# Refining a nanobody against a DUF5659 protein

The target is a DUF5659 domain-containing protein from Candidatus Kaiserbacteria.

Target sequence: MGRRDKDTDMTDKTNGNHDIFRTSDLPLAAYLDIAGVPLYQVVHEGNGHGVFEFVDEPGREELVKGWYSGQDPIPSAQAFWQQVRLMKRRLEVEIANTKRT

Starting nanobody, numbered sequentially along the chain: QVQLVESGGGLVQAGGSLRLSCAASGSLSGLIGMGWYRQAPGKQRELVAAIFSYGRTIYADSVKGRFTLSRDNAKNTVYLQMNSLKPEDTAVYYCNVDKLPDYWGQGTQVTVSS

All structures and binding effects described here are computed rather than measured.

## 1. G30->S/L31->N

Predicted affinity is far lower with G30->S/L31->N in CDR1, so the starting nanobody remains the working design. Neither original residue makes a steady target contact, yet the variant has no reliable bound structure. Contacts do not explain the loss; the loop's shape may be disturbed.

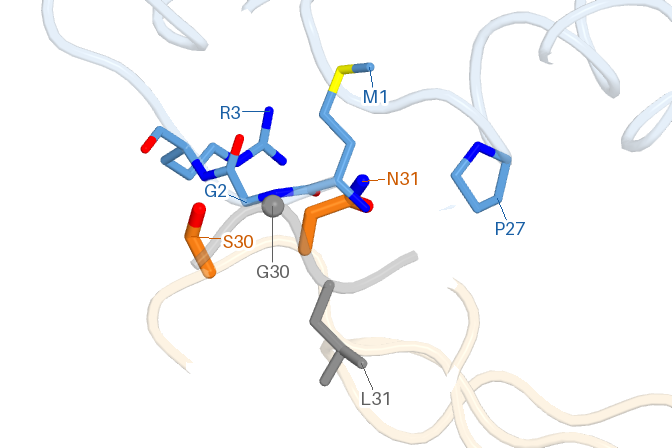
G30->S/L31->N overlaid on the working design's pose, with old side chains gray, new ones orange and target M1, G2, R3 and P27 blue. Dashes in these pictures mark polar contacts in a single prediction; the text follows the consensus of the predictions, so the two can differ.

## 2. G30->P

The single mutation G30->P is predicted to be strongly deleterious and is discarded. G30 has no lasting contact to lose, but the nanobody can no longer be placed with confidence. CDR1 may need a backbone conformation that glycine allows and proline's ring forbids.

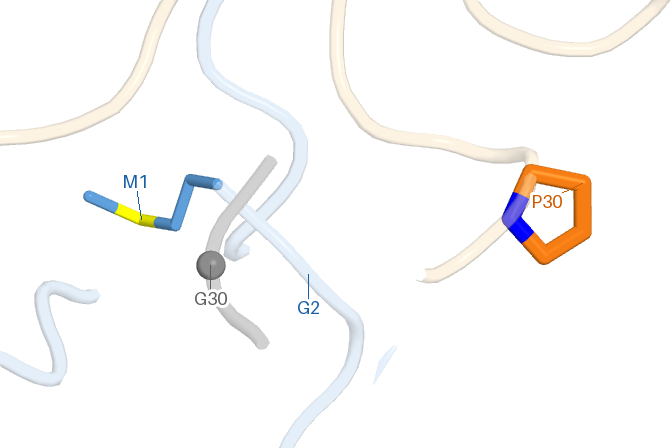
G30->P overlaid on the working design's pose, near target M1 and G2.

## 3. F52->N/S53->G

In CDR2, F52->N/S53->G sharply lowers predicted affinity and is dropped. F52 rests against target P27 and F80, whereas S53 has no steady partner. The variant's binding mode is uncertain. Losing an aromatic ring from a nonpolar patch is a plausible cause, although glycine may also loosen the loop.

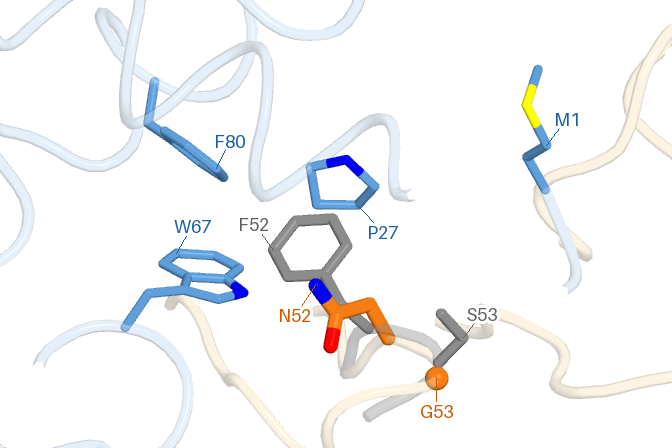
F52->N/S53->G overlaid on the working design's pose, near target P27, W67 and F80.

## 4. Y54->F/Y59->T

With Y54->F/Y59->T in CDR2, predicted affinity is higher, and this variant becomes the working design. Y54 touches target D25 and Y68; phenylalanine, lacking the hydroxyl, retains only D25. Position 59 grazes target A77 before and after, while nanobody F52 gains a contact with target V84. The loop may settle more snugly, but neither mutation can be credited alone.

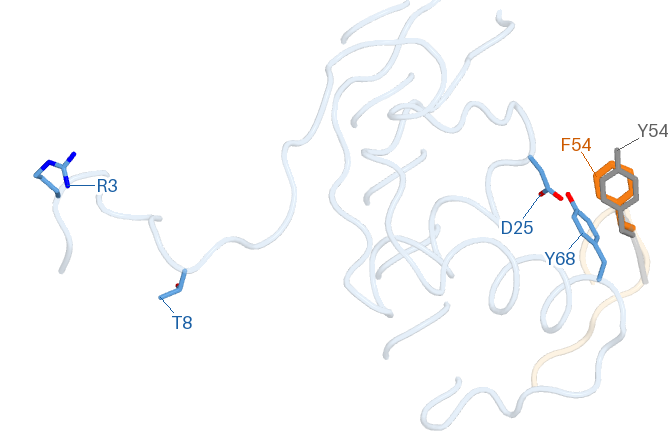
Y54->F with target R3, T8, D25 and Y68.

## 5. N96->G/D98->G

The CDR3 pair N96->G/D98->G is predicted to be highly deleterious and is set aside. N96 only brushes target W81, but D98 lies against that ring and forms a salt bridge with target K88. No dependable complex emerges, perhaps because the glycines remove a complementary charge and make the loop more flexible.

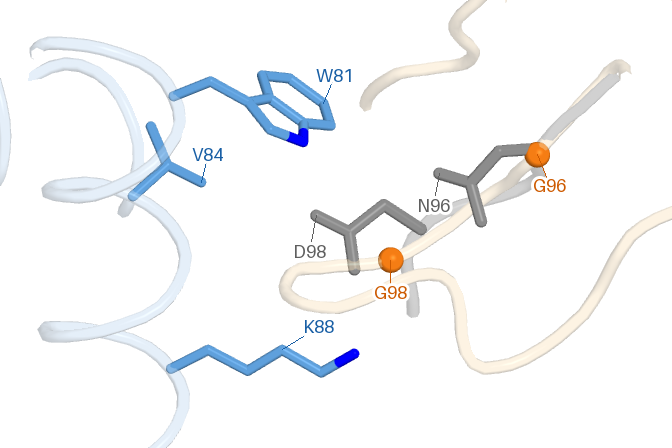
N96->G/D98->G overlaid on the working design's pose, near target W81, V84 and K88.

## 6. S29->F/F54->Y

Predicted affinity falls steeply with S29->F/F54->Y, and the working design stands. S29 in CDR1 has no regular partner, F54 touches target D25, and the variant cannot be positioned reliably. Because the starting design accommodates Y54, suspicion falls on the bulky F29, though its effect is not isolated.

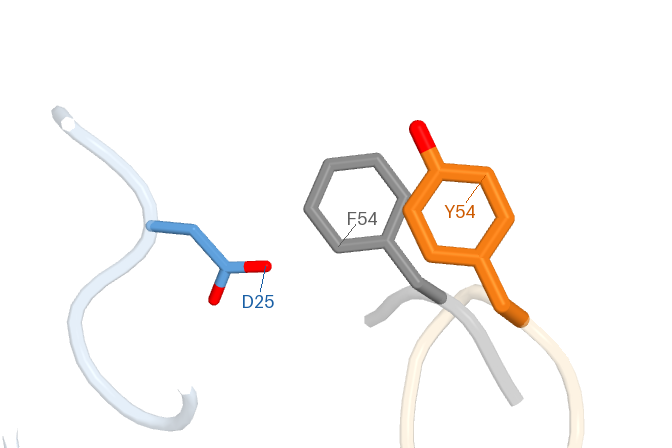
F54->Y overlaid on the working design's pose, beside target D25.

## 7. I58->Y/L100->F

The variant I58->Y/L100->F has much lower predicted affinity and is not kept. I58 in CDR2 nestles against target I74, A77 and F80, while L100 in CDR3 meets target K88, L91 and E92. An aromatic ring could crowd either site, but the new contacts are too uncertain to tell.

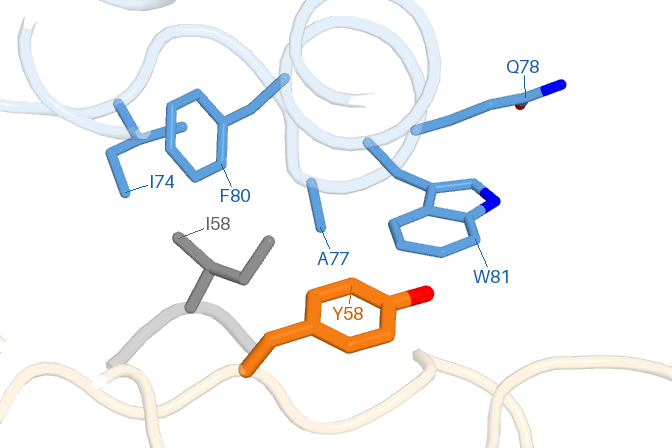
I58->Y with target I74, A77, Q78, F80 and W81.

## 8. I58->F

I58->F is predicted to be deleterious, so isoleucine stays. The ring keeps target I74, A77 and F80 and also reaches target W67. However, nanobody F52 loses target V84, and nanobody R56 loses target I74. The larger side chain seems to gain its contact at its neighbours' expense.

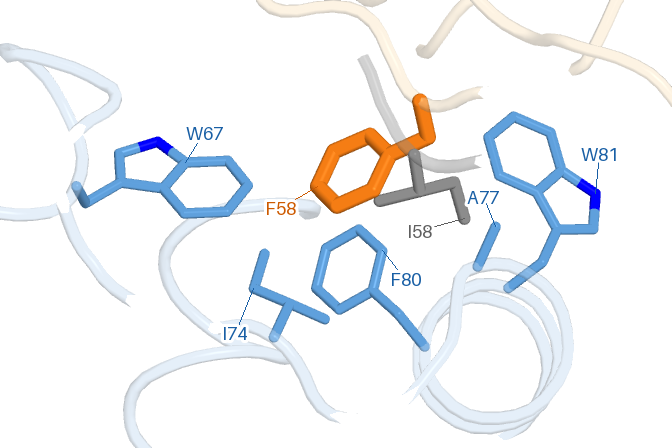
I58->F with target W67, I74, A77 and F80.

## 9. A50->W/R56->Y

Far lower predicted affinity follows A50->W/R56->Y in CDR2, and neither mutation is retained. A50 has no steady contact, but R56 hydrogen-bonds to the backbone of target W67 and D72 and lies along target W67, G70 and I74. The variant lacks a convincing bound arrangement. Tyrosine probably cannot reproduce arginine's bonds, and tryptophan may not fit.

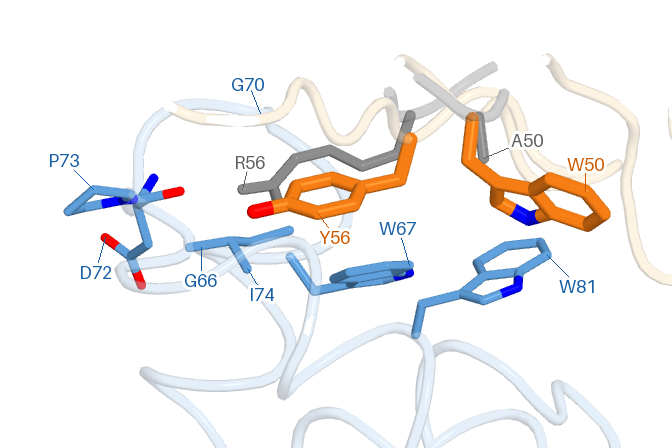
A50->W/R56->Y overlaid on the working design's pose, near target W67, D72, I74 and W81.

## 10. I58->Y

On its own, I58->Y is predicted to be severely deleterious and is rejected. Isoleucine's fit against target I74, A77 and F80 gives way to an uncertain placement. This mutation could therefore account for variant 7 without L100->F. Tyrosine fares worse than phenylalanine, perhaps because it pushes a hydroxyl into a nonpolar site.

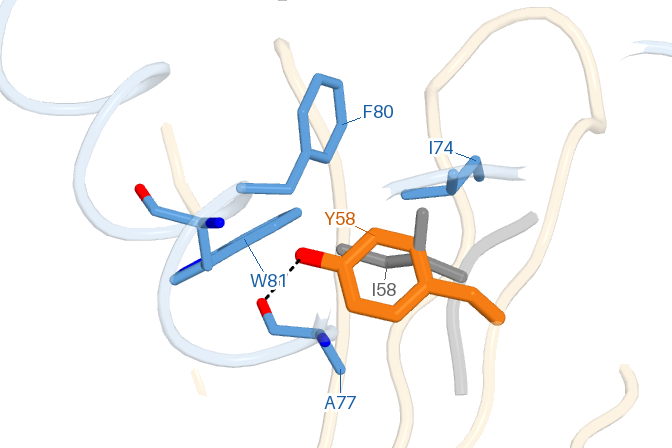
I58->Y with target I74, A77, F80 and W81.

## 11. I58->W

Predicted affinity is much lower with I58->W, leaving the working design unchanged. No trustworthy arrangement replaces the contacts with target I74, A77 and F80. Three aromatic residues now fare worse than isoleucine, which suggests that space here is limited.

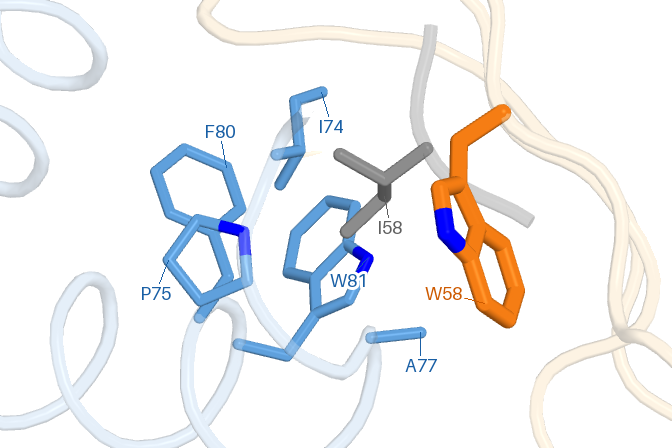
I58->W with target I74, P75, A77, F80 and W81.

## 12. D98->E/L100->I

In CDR3, D98->E/L100->I is predicted to be beneficial, and both mutations enter the working design. E98 preserves the contact with target W81 and the salt bridge to target K88. I100, like leucine, meets target K88, L91 and E92. The unchanged partners do not explain the gain; glutamate's reach or isoleucine's branching may improve the geometry.

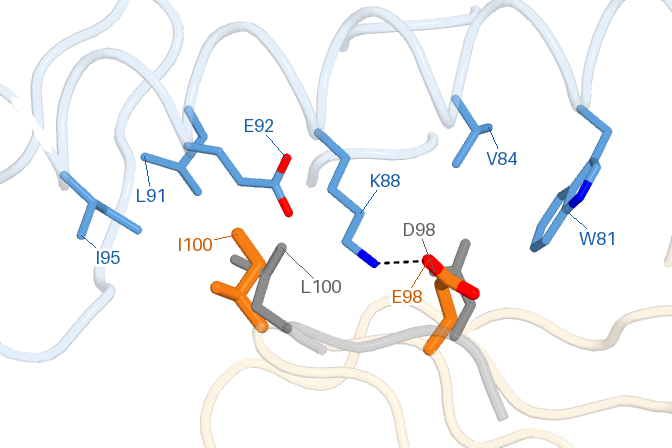
D98->E/L100->I with target W81, K88, L91 and E92.

## 13. L31->V

The CDR1 mutation L31->V is predicted to be neutral and is not carried forward. Neither residue steadily touches the target, although nanobody E98 adds packing against target K88. The position appears to tolerate a smaller hydrophobic side chain.

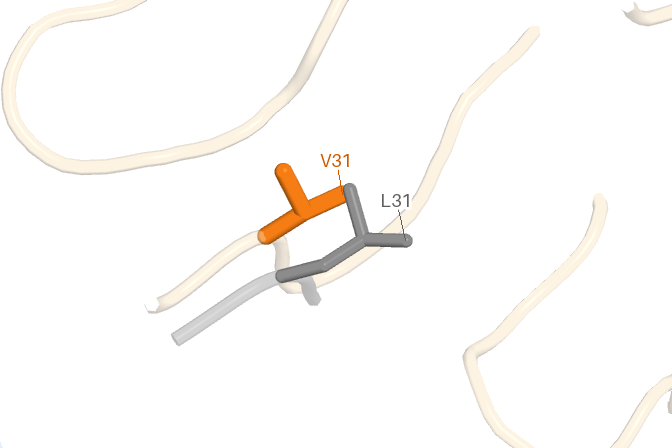
L31->V, with no target residue close enough to draw.

## 14. N96->I

N96->I in CDR3 gives higher predicted affinity and joins the working design. Asparagine at this stage has no persistent contact, whereas isoleucine leans on target W81. A nonpolar side chain plausibly suits the broad indole ring better than an amide does.

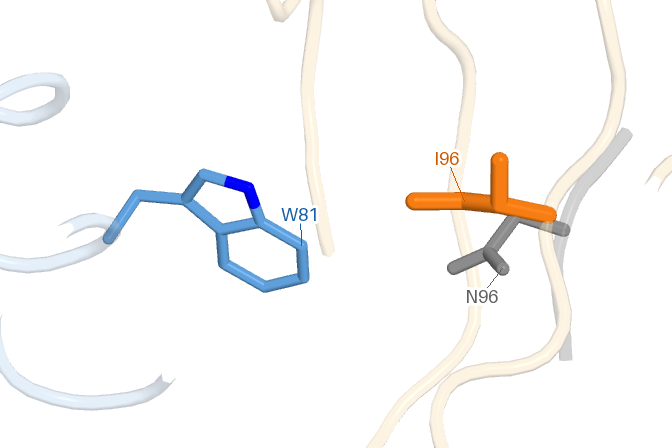
N96->I beside target W81.

## 15. I32->F/I58->L

With I32->F/I58->L, predicted affinity is far lower, and both isoleucines stay. In CDR1, F32 keeps target L26, P27 and K88 and adds V84. L58 has the same target partners as I58: I74, A77, F80 and W81. Elsewhere, nanobody R56 loses a hydrogen bond to the backbone of target G66, and nanobody I96 parts from target W81. Extra bulk at 32 or altered branching at 58 may shift the fit.

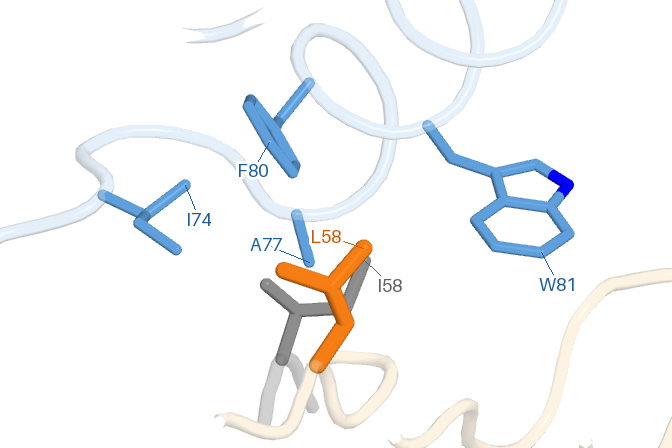
I58->L with target I74, A77, F80 and W81.

## 16. S53->A/I58->V

Predicted affinity is essentially unchanged by S53->A/I58->V in CDR2, so the working design is retained. Position 53 has no steady contact either way. V58 holds target I74 and F80 but releases A77 and W81. The R56 and I96 contacts lost in variant 15 disappear here too, so their loss alone is unlikely to explain that result, and I96 may help through more than its contact with target W81.

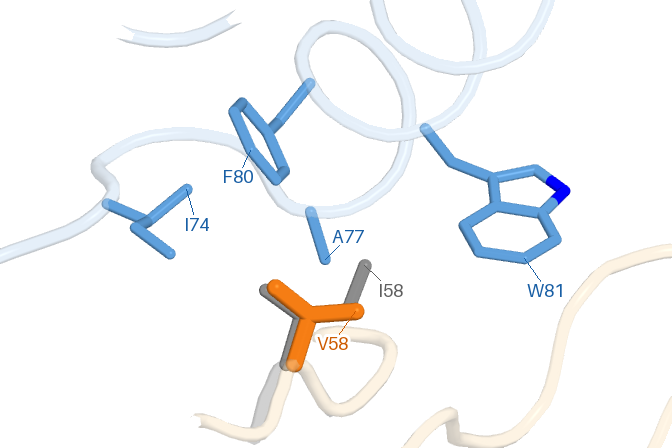
I58->V with target I74, A77, F80 and W81.

## The final design

The best design is variant 14, carrying Y54->F/Y59->T/N96->I/D98->E/L100->I. Its predicted affinity is far higher than that of the starting nanobody, and its interface is modelled with moderate confidence.

Final sequence: QVQLVESGGGLVQAGGSLRLSCAASGSLSGLIGMGWYRQAPGKQRELVAAIFSFGRTITADSVKGRFTLSRDNAKNTVYLQMNSLKPEDTAVYYCIVEKIPDYWGQGTQVTVSS

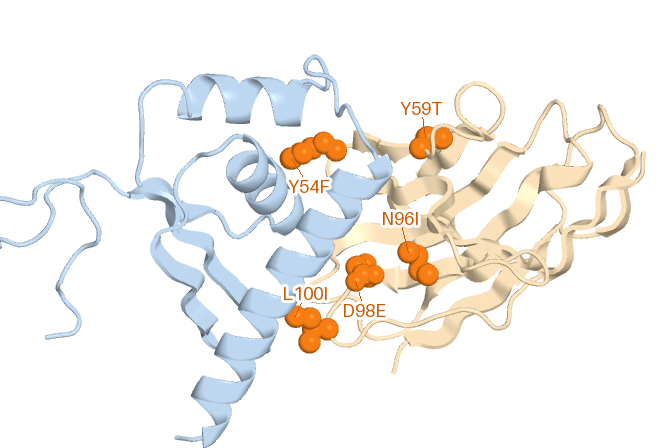
The final complex, with the target pale blue, the nanobody pale orange and side chains that differ from the start as orange spheres.

## What the target wants from a binder

The predictions favor a hydrophobic surface fitted around target F80 and W81. Nanobody Y37, L47, A50, F52, I58, I96 and E98 all meet target W81, and Y37 also hydrogen-bonds to it. The favored design keeps an aromatic ring at 52, isoleucine at 96 and a compact, beta-branched residue at 58. Nearby, nanobody I32 covers target L26 and P27, and F54 rests on target Y68 in the final model.

Polar anchors flank this surface. Arginine at nanobody position 56 bonds to the backbone of target G66, W67 and D72. Acidic side chains at 98 and 102 pair with target K88, while the aliphatic I100 lies along target K88, L91, E92 and I95.

The predictions disfavor aromatic residues at nanobody position 58 and proline at 30. Paired mutations also suggest, less firmly, avoiding added bulk at 29, 32 or 50 and preserving the ring at 52, the arginine at 56 and the charge at 98.